The starting design is an 87-residue minibinder that lays three helices against a largely nonpolar surface of a rodent S100 protein. Nothing here has been assayed, and all structures and effects on binding are model predictions.

Target sequence: MPTLEEHFVGIINIFHQHSAHVGDFDTLFKSELKKLITRELANTIKNSQDPATIDRIFQDLDDNQDGQVDFREFLLLVASVLETTHKNLHRE

Starting binder sequence: SMSFGEVLRLFAEAIREQMAGSESPELRELAERFASALDRFADAYDRWESAGSEGERRRAQEEMKRLLREMVRIFAEIIRVVQRLAQ

Backbone model:
């Protein structure tokens, strides 16, 4: 049975194999996705008791090059948050 | 090679499989809502890619935007639950 890490790594690798085929799609949504994520996560930060963790998530999301987020990067971030949560629940 | 829509559906199913064992019913519910929204996004993407008219393409694009907003909102709720569980 694959571990949680192995499962998400496999999906991330498949997603990376398709990144070159979605160029027009990425362009279509890039600035809209950044605005949506910034707006919605800003509300979560405002209501959060741990804004430093949320700020780190924003930094990871806005990692590469020009402060824009594509859909692929959003999905990888979701996988990362879920994987981290799973590990934290099992650390004890 | 797999279409982008097929990749998205595999991702949705992986989310379901990974989170089925979560002890948090709230996280399980949110993960299912996210996976469901992602499946519908994949359906809209297929329609956008294969659209035979500008009207069809525009409608699919608008649905993708709506579902993207939905997914971002669900993710925000996931983060809130994760932060609560970490306290």
């Amino acid at each position: 049975m694959p571990t949680l890490e192995e499962h998400f790594v496999g999906i991330i690798n498949i997603f990376h194999q398709h990144s070159a085929h979605v160029g027009d799609f990425d362009t279509l949504f890039k600035s809209e996705l950044k605005k949506l994520i910034t707006r919605e996560l800003a509300n979560t930060i405002k209501n959060s008791q741990d804004p430093a963790t949320i700020d780190r998530i924003f930094q990871d999301l806005d990692d590469n090059q020009d402060g824009q987020v594509d859909f692929r990067e959003f999905l990888l971030l979701v996988a990362s948050v879920l994987e981290t949560t799973h590990k934290n629940l099992h650390r004890e | 090679s797999m279409s982008f829509g097929e990749v998205l559906r595999l991702f949705a199913e992986a989310i379901r499989e990974q989170m089925a064992g979560s002890e948090s019913p709230e996280l399980r519910e949110l993960a299912e809502r996210f996976a469901s929204a992602l499946d519908r996004f994949a359906d809209a993407y297929d329609r956008w890619e294969s659209a035979g008219s500008e009207g069809e393409r525009r409608r699919a694009q608008e649905e993708m935007k709506r579902l993207l907003r939905e997914m971002v909102r669900i993710f925000a709720e996931i983060i809130r639950v994760v932060q609560r569980l970490a306290q």

Binder helix 1 sets F4, V7, L8 and F11 against a target patch that includes I11, F15 and H18. Helix 2 brings F34 and F41 onto target F71, F74 and L75, while helix 3 runs from target F29 to V81 through binder L68, M71, V72 and F75. Polar contacts line the rim. Each design is compared with the baseline, the best design up to that point.

Bearing the L68→F substitution, the binder is predicted to bind the target far less strongly. Binder L68, on helix 3, sits among target F29, L33, L36 and F71, and the phenylalanine design cannot be placed reliably. A rigid ring is probably too bulky for this enclosed site.

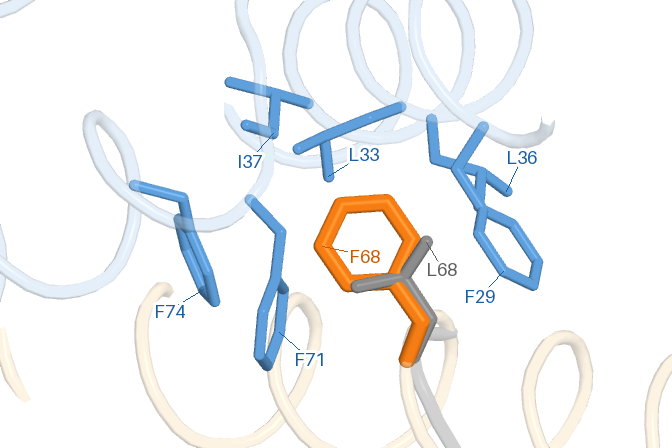
L68→F, laid onto the earlier pose near target F29, L33, L36 and F71, with the old side chain gray, the new one orange and target residues blue. The close-ups each come from a single predicted structure, whose polar contacts are dashed; only those that persist from model to model count as bonds in the text.

With L68→M in place, the binder is expected to bind about as well as the baseline. Methionine keeps target F29, L33 and F71 but loses L36. Flexible and close to leucine in volume, it seems to adapt to the pocket without improving the fit.

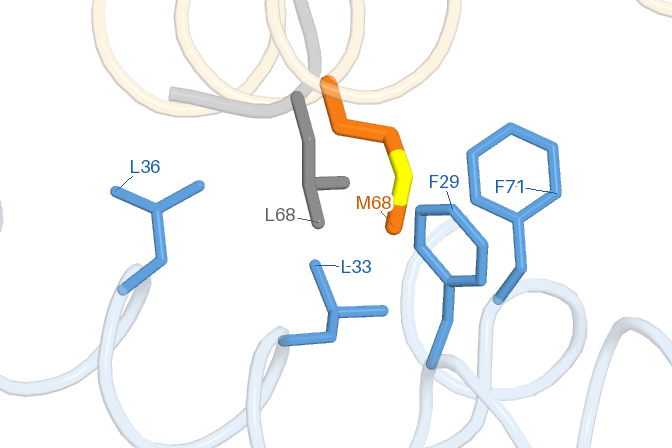
L68→M with target F29, L33, L36 and F71.

Q61→L/Q83→R brings predicted binding down. These glutamines lie toward opposite ends of binder helix 3, where Q61 rests on target L28 and Q83 hydrogen-bonds to target S48. Leucine removes a polar group, and arginine replaces a neutral amide with a longer, charged side chain. The resulting pose is uncertain, and neither substitution can be singled out.

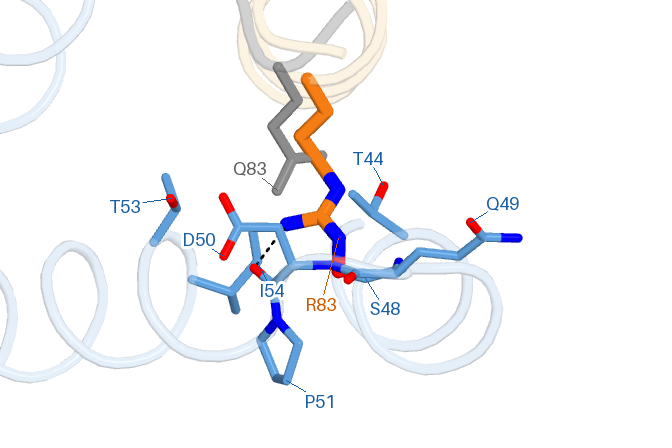
Q83→R with target T44, S48, Q49 and D50.

Bearing F34→Y/Q61→L, the binder is predicted to bind less strongly. Binder F34, on helix 2, meets target F74, L75 and V78, a nonpolar group that offers little to a tyrosine hydroxyl. No dependable pose emerges to test that explanation. Q61→L, beside target L28, is shared with the previous design and could contribute to both losses.

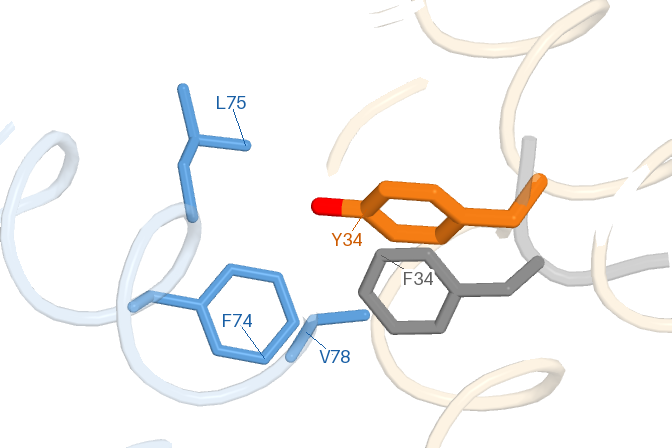
F34→Y with target F74, L75 and V78.

With V7→I/Q18→R/Y45→L in place, modelled binding is about the same. On binder helix 1, I7 keeps target F15 and exchanges I14 and H18 for I11. Binder R18 keeps target L4, gives up F8, reaches H86 and forms a salt bridge with E83. On helix 2, L45 meets target F25 as the tyrosine does.

Elsewhere, binder L85 gains target L89, but binder W48 and M64 leave target F25, and the backbone hydrogen bond between binder M2 and target H18 disappears. Gains and losses may simply cancel.

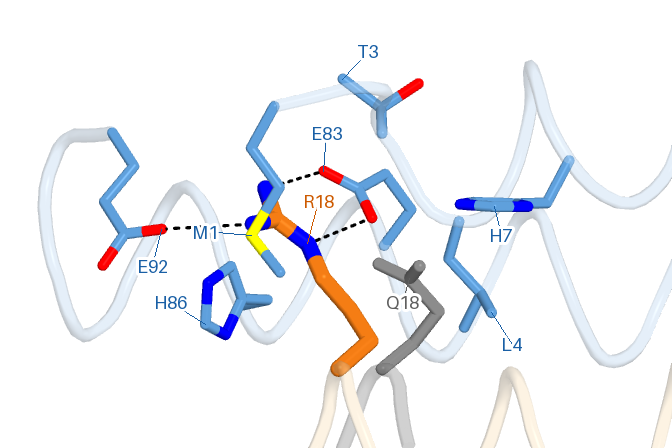
Q18→R with target L4, H7, E83 and H86.

V7→E/R69→H leaves predicted binding roughly level with the baseline. Binder E7 retains only target I14, losing F15 and H18. On helix 3, H69 still touches target L36 and no longer holds a full positive charge near target R39. Binder Q18 and R80 also lose target F8 and T44, respectively. Relief of charge repulsion might offset the thinner packing, though the pair cannot be separated.

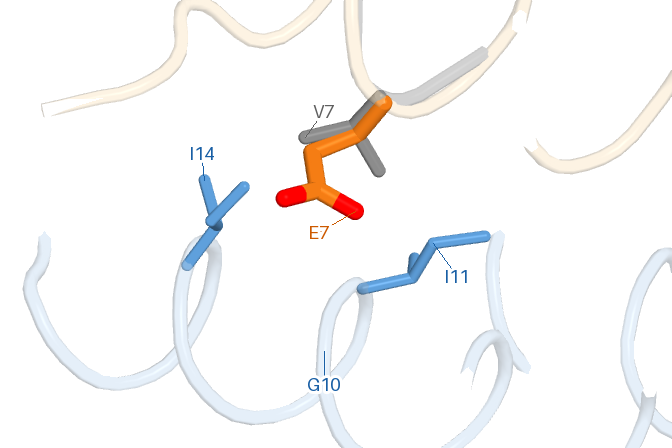
V7→E, with the old binder laid onto the new pose, beside target G10, I11 and I14.

Bearing F34→L/Q61→N/L68→V, the binder is predicted to bind more weakly. All three side chains shrink: binder 34 facing target F74, L75 and V78, binder 61 facing target L28, and binder 68 in the pocket beside target F29. The design has no well-defined placement. Underfilling the interface is a reasonable explanation, but it cannot be traced to one position.

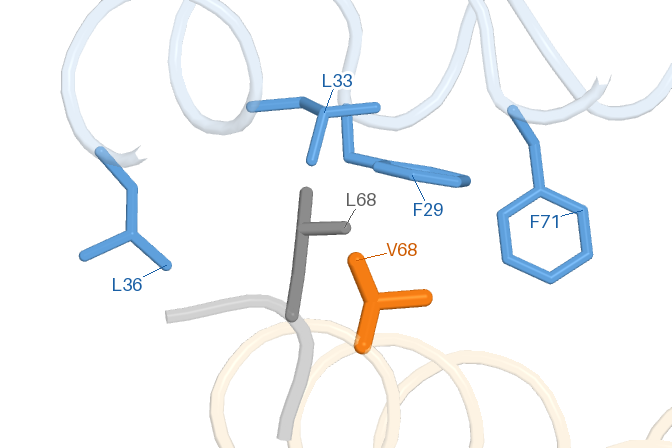
L68→V with target F29, L33, L36 and F71.

With F41→L/L68→Y in place, the binder is expected to bind worse than the baseline. Binder F41, on helix 2, bridges target F25 and F71, and binder L68 also meets target F71. The pair removes a ring from one site and adds a hydroxyl-bearing ring to the other, leaving the pose unresolved. Crowding at binder 68 would agree with the phenylalanine result, although the smaller L41 may also matter.

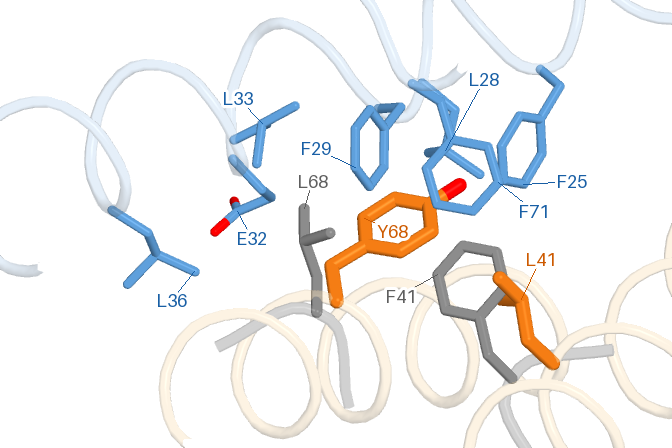
F41→L/L68→Y with target F25, F29, L33, L36 and F71.

R73→K/F75→L produces little change in computed binding. On binder helix 3, K73 stays against target E40 without the arginine's salt bridge, and L75 keeps target F74, L77, V78 and V81. An aromatic ring thus appears dispensable at binder 75.

Packing also shifts nearby. Binder L10, L68 and I79 gain target I11, F74 and L41, respectively, while binder F34 loses target L75 and binder M71 loses target F71.

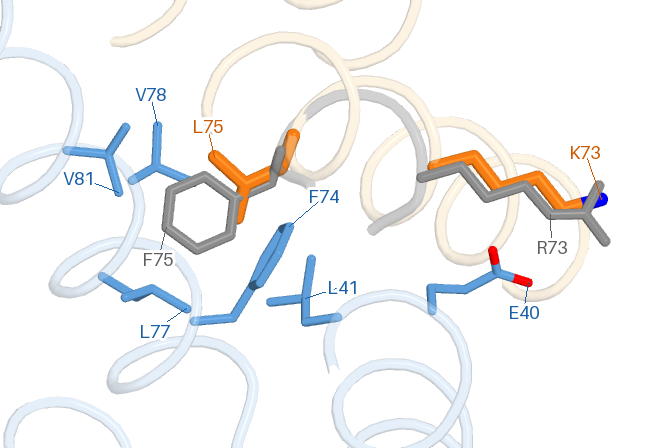
R73→K/F75→L with target E40, F74, L77, V78 and V81.

Bearing S22→V/K65→R/R69→A, the binder is predicted to bind more strongly. In the loop after binder helix 1, S22 has no lasting contact with the target, whereas V22 nestles against target H86 and L89. On helix 3, R65 keeps the lysine's contact with target F29 and adds a salt bridge to target E32. Binder A69 retains target L36 while removing the like charge near target R39, and binder Q61 now reaches target F29.

Added nonpolar contact and better charge matching could both help, but their shares are unknown. All three substitutions are carried forward in the new baseline.

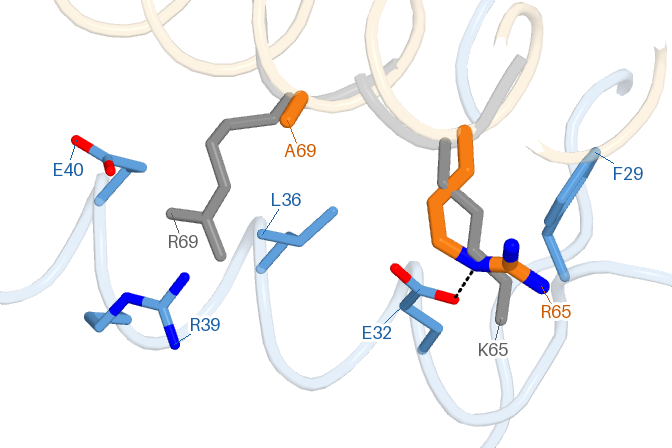
K65→R/R69→A with target F29, E32, L36 and R39.

With L27→V in place, expected binding is essentially unchanged. On binder helix 2, either side chain only grazes target T85 and L89, which may be why shortening it matters little. Binder M19 gains target T85, and binder E23 forms a backbone hydrogen bond with target L89, without a clear benefit.

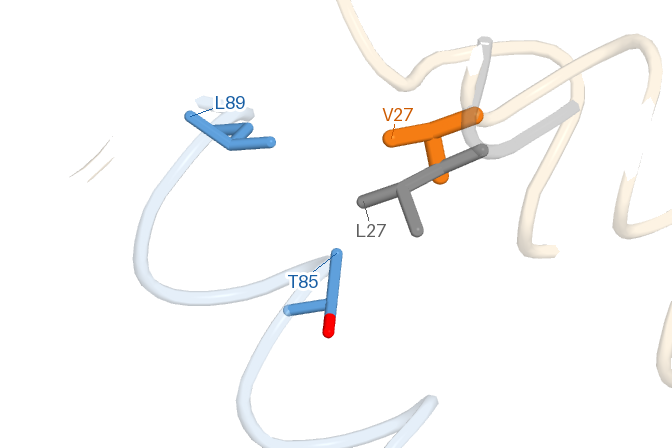
L27→V with target T85 and L89.

M19→V/R65→V/L68→V sends predicted binding far below the baseline. On binder helix 1, V19 scarcely reaches target L82, against which the methionine packs. Binder V65 keeps target F29 but loses the salt bridge to E32. Binder L68, which in this baseline meets target F29, L33, F71 and F74, retains only F71 as valine. Binder I78 also leaves target L82. Short, β-branched valines seem to lack the reach these sites need, and they suit helices less well than the residues they replace.

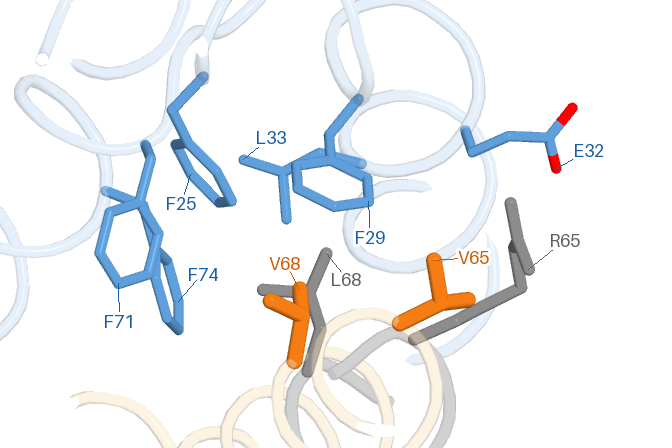
R65→V/L68→V with target F29, E32, L33, F71 and F74.

Bearing F11→L/L68→F/M71→K, the binder is predicted to bind far less strongly. Binder F11 spans target I11, F15, L75 and A79, and leucine offers less surface there. Lysine brings a charge to binder 71, which faces target F71 and F74. No trustworthy pose is found. Because L68→F alone causes a large predicted loss in the starting design, this result says little about the other two substitutions.

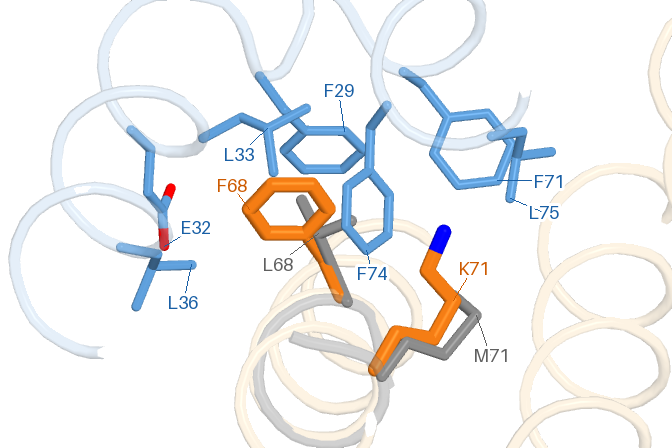
L68→F/M71→K, laid onto the earlier pose, with target F29, L33, F71 and F74.

With Q18→N/F34→R in place, the binder is expected to bind much worse. In this baseline, binder Q18 lies against target L4, F8 and H86, with a backbone hydrogen bond to H86, and asparagine has less reach. Arginine at binder 34 would put a charge against nonpolar target F74, L75 and V78. Burying that charge seems the likelier problem, but the pose is indeterminate and neither substitution is tested alone.

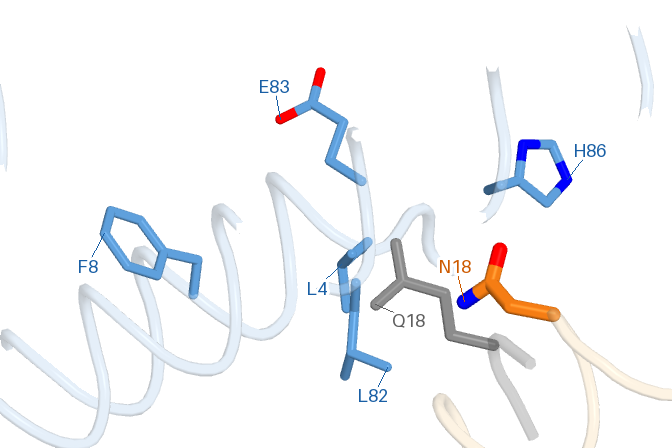
Q18→N with target L4, F8, L82 and H86.

R65→E/A76→S lowers predicted binding. Binder E65 still touches target F29, but the salt bridge is gone and an acid now lies near target E32. Further along helix 3, A76 packs against target E40, whereas the more polar S76 only brushes target E40, L41 and T44. Binder L27 gains target T85, and binder W48 loses target F25. The result fits a preference for positive charge at binder 65, although the serine may contribute.

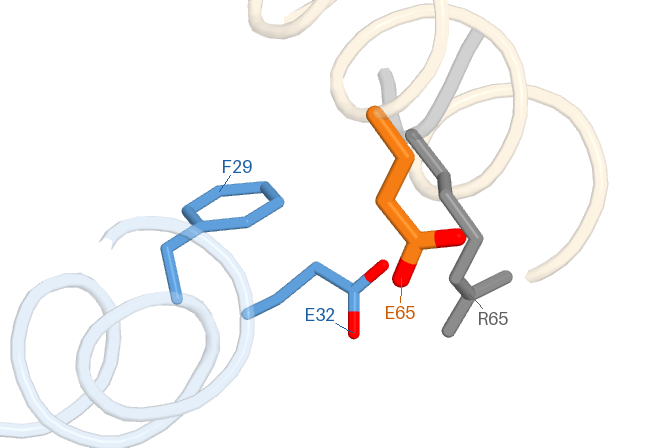
R65→E with target F29 and E32.

Bearing R73→A/I78→V/I79→A, the binder is predicted to bind less strongly. Each substitution trims binder helix 3. Binder A73 largely withdraws from target E40, and V78 from target L82. Binder A79 gives up target T44 and only skims I54 and I57, while binder M64 loses target F25. Together, the smaller side chains probably leave this stretch too loosely packed.

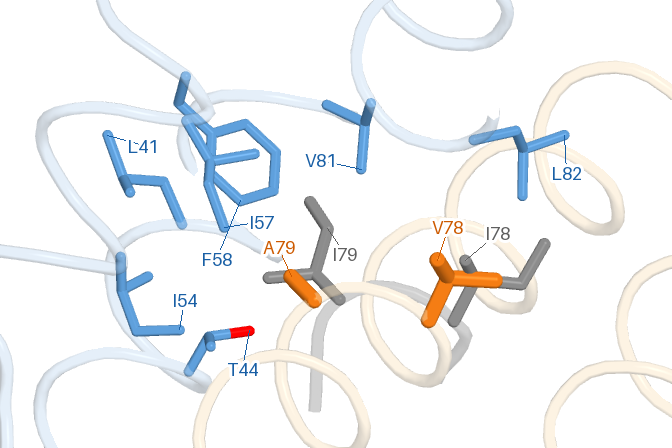
I78→V/I79→A with target T44, I54, I57, V81 and L82.

With Q18→L in place, the binder is expected to bind better than the baseline. Near the end of binder helix 1, leucine keeps target F8 and H86 and adds L82, at the cost of target L4 and the hydrogen bond to H86. Binder F4 gains target S19, and binder A14 gains target F8 and I11. Binder F11 loses target I11, and binder M71 loses target F71.

As the only substitution, Q18→L accounts for the gain and joins the baseline. Nonpolar packing between target F8 and L82 appears to be worth more than the hydrogen bond. Arginine, tolerated earlier alongside other substitutions, may compensate through its salt bridge.

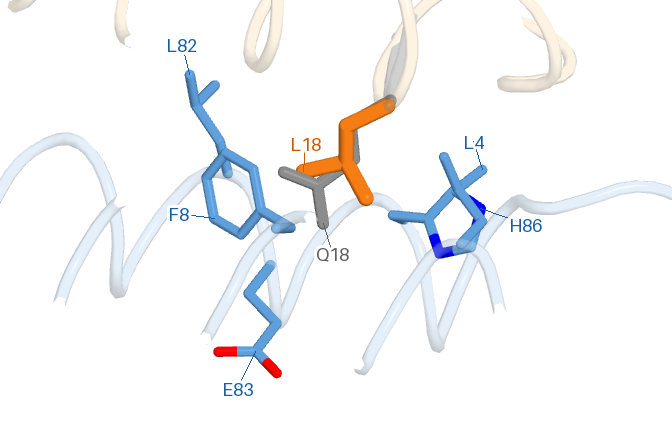
Q18→L with target L4, F8, L82 and H86.

A14→G/Q61→E/I79→L holds modelled binding near the baseline. Glycine removes the methyl group that binder A14 places against target F8 and I11, and it is a poor helix former. Binder E61 keeps target L28 and F29. Binder I79, only loosely touching target L41, T44 and I57 in this baseline, becomes a leucine that packs against target I57 and V81. A gain at binder 79 could be masking a loss at binder 14, and none of the three is kept.

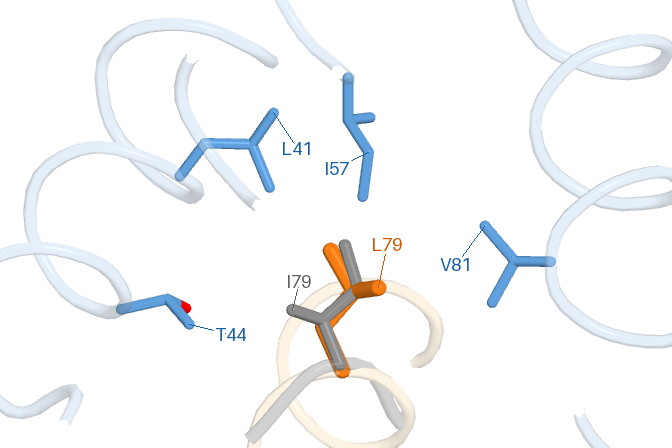
I79→L with target L41, T44, I57 and V81.

Bearing F4→Y/I79→L, the binder is predicted to bind more strongly. At the start of binder helix 1, Y4 keeps target F15, H18, V22 and F25 but loses S19 and F71, and these contacts do not explain a gain. Binder L79 now settles against target L41, I57 and V81. Leucine branches farther from the backbone than isoleucine, which may help it fill this recess. It packs more closely in both designs that carry it, but is never tested alone. Both substitutions are carried forward.

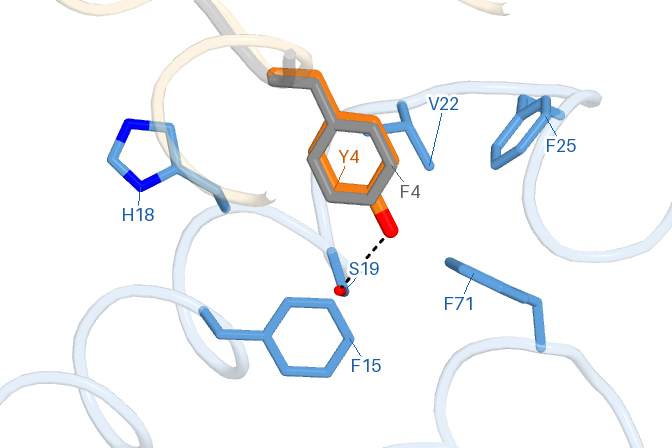
F4→Y with target F15, H18, S19, V22, F25 and F71.

The best design overall carries F4→Y/Q18→L/S22→V/K65→R/R69→A/I79→L. It is predicted to bind far more strongly than the starting design, and its interface is modelled with confidence.

Final binder sequence: SMSYGEVLRLFAEAIRELMAGVESPELRELAERFASALDRFADAYDRWESAGSEGERRRAQEEMRRLLAEMVRIFAEILRVVQRLAQ

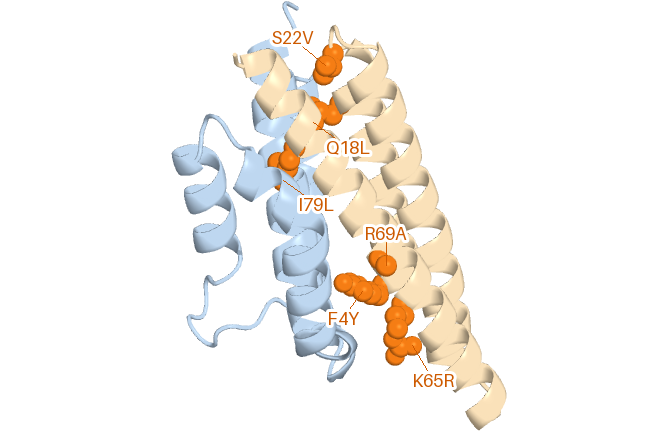
The whole final complex, with the target pale blue, the binder pale orange and side chains that differ from the start as orange spheres.

The predictions favor a binder that covers this target's nonpolar surface with closely fitted side chains. Binder 68, beside target F29, L33 and F71, is best served by leucine or methionine, and designs with a ring or valine there all fare worse. Binder F11, F34, F41 and M71 complete the core and are sensibly kept, although the evidence comes only from combined substitutions. Binder 75 appears to accept either phenylalanine or leucine.

Toward the edges, the clearest predicted gain is leucine at binder 18, against target F8, L82 and H86. Valine at binder 22, leucine at 79 and tyrosine at 4 occur in improved designs, each together with other substitutions. So do arginine at binder 65, paired with target E32, and a small neutral residue at binder 69, near target R39. The predictions disfavor designs that put polar or charged groups into the core, place an acid beside target E32, or shorten the side chains that reach target L82 and the far end of the helix 3 interface.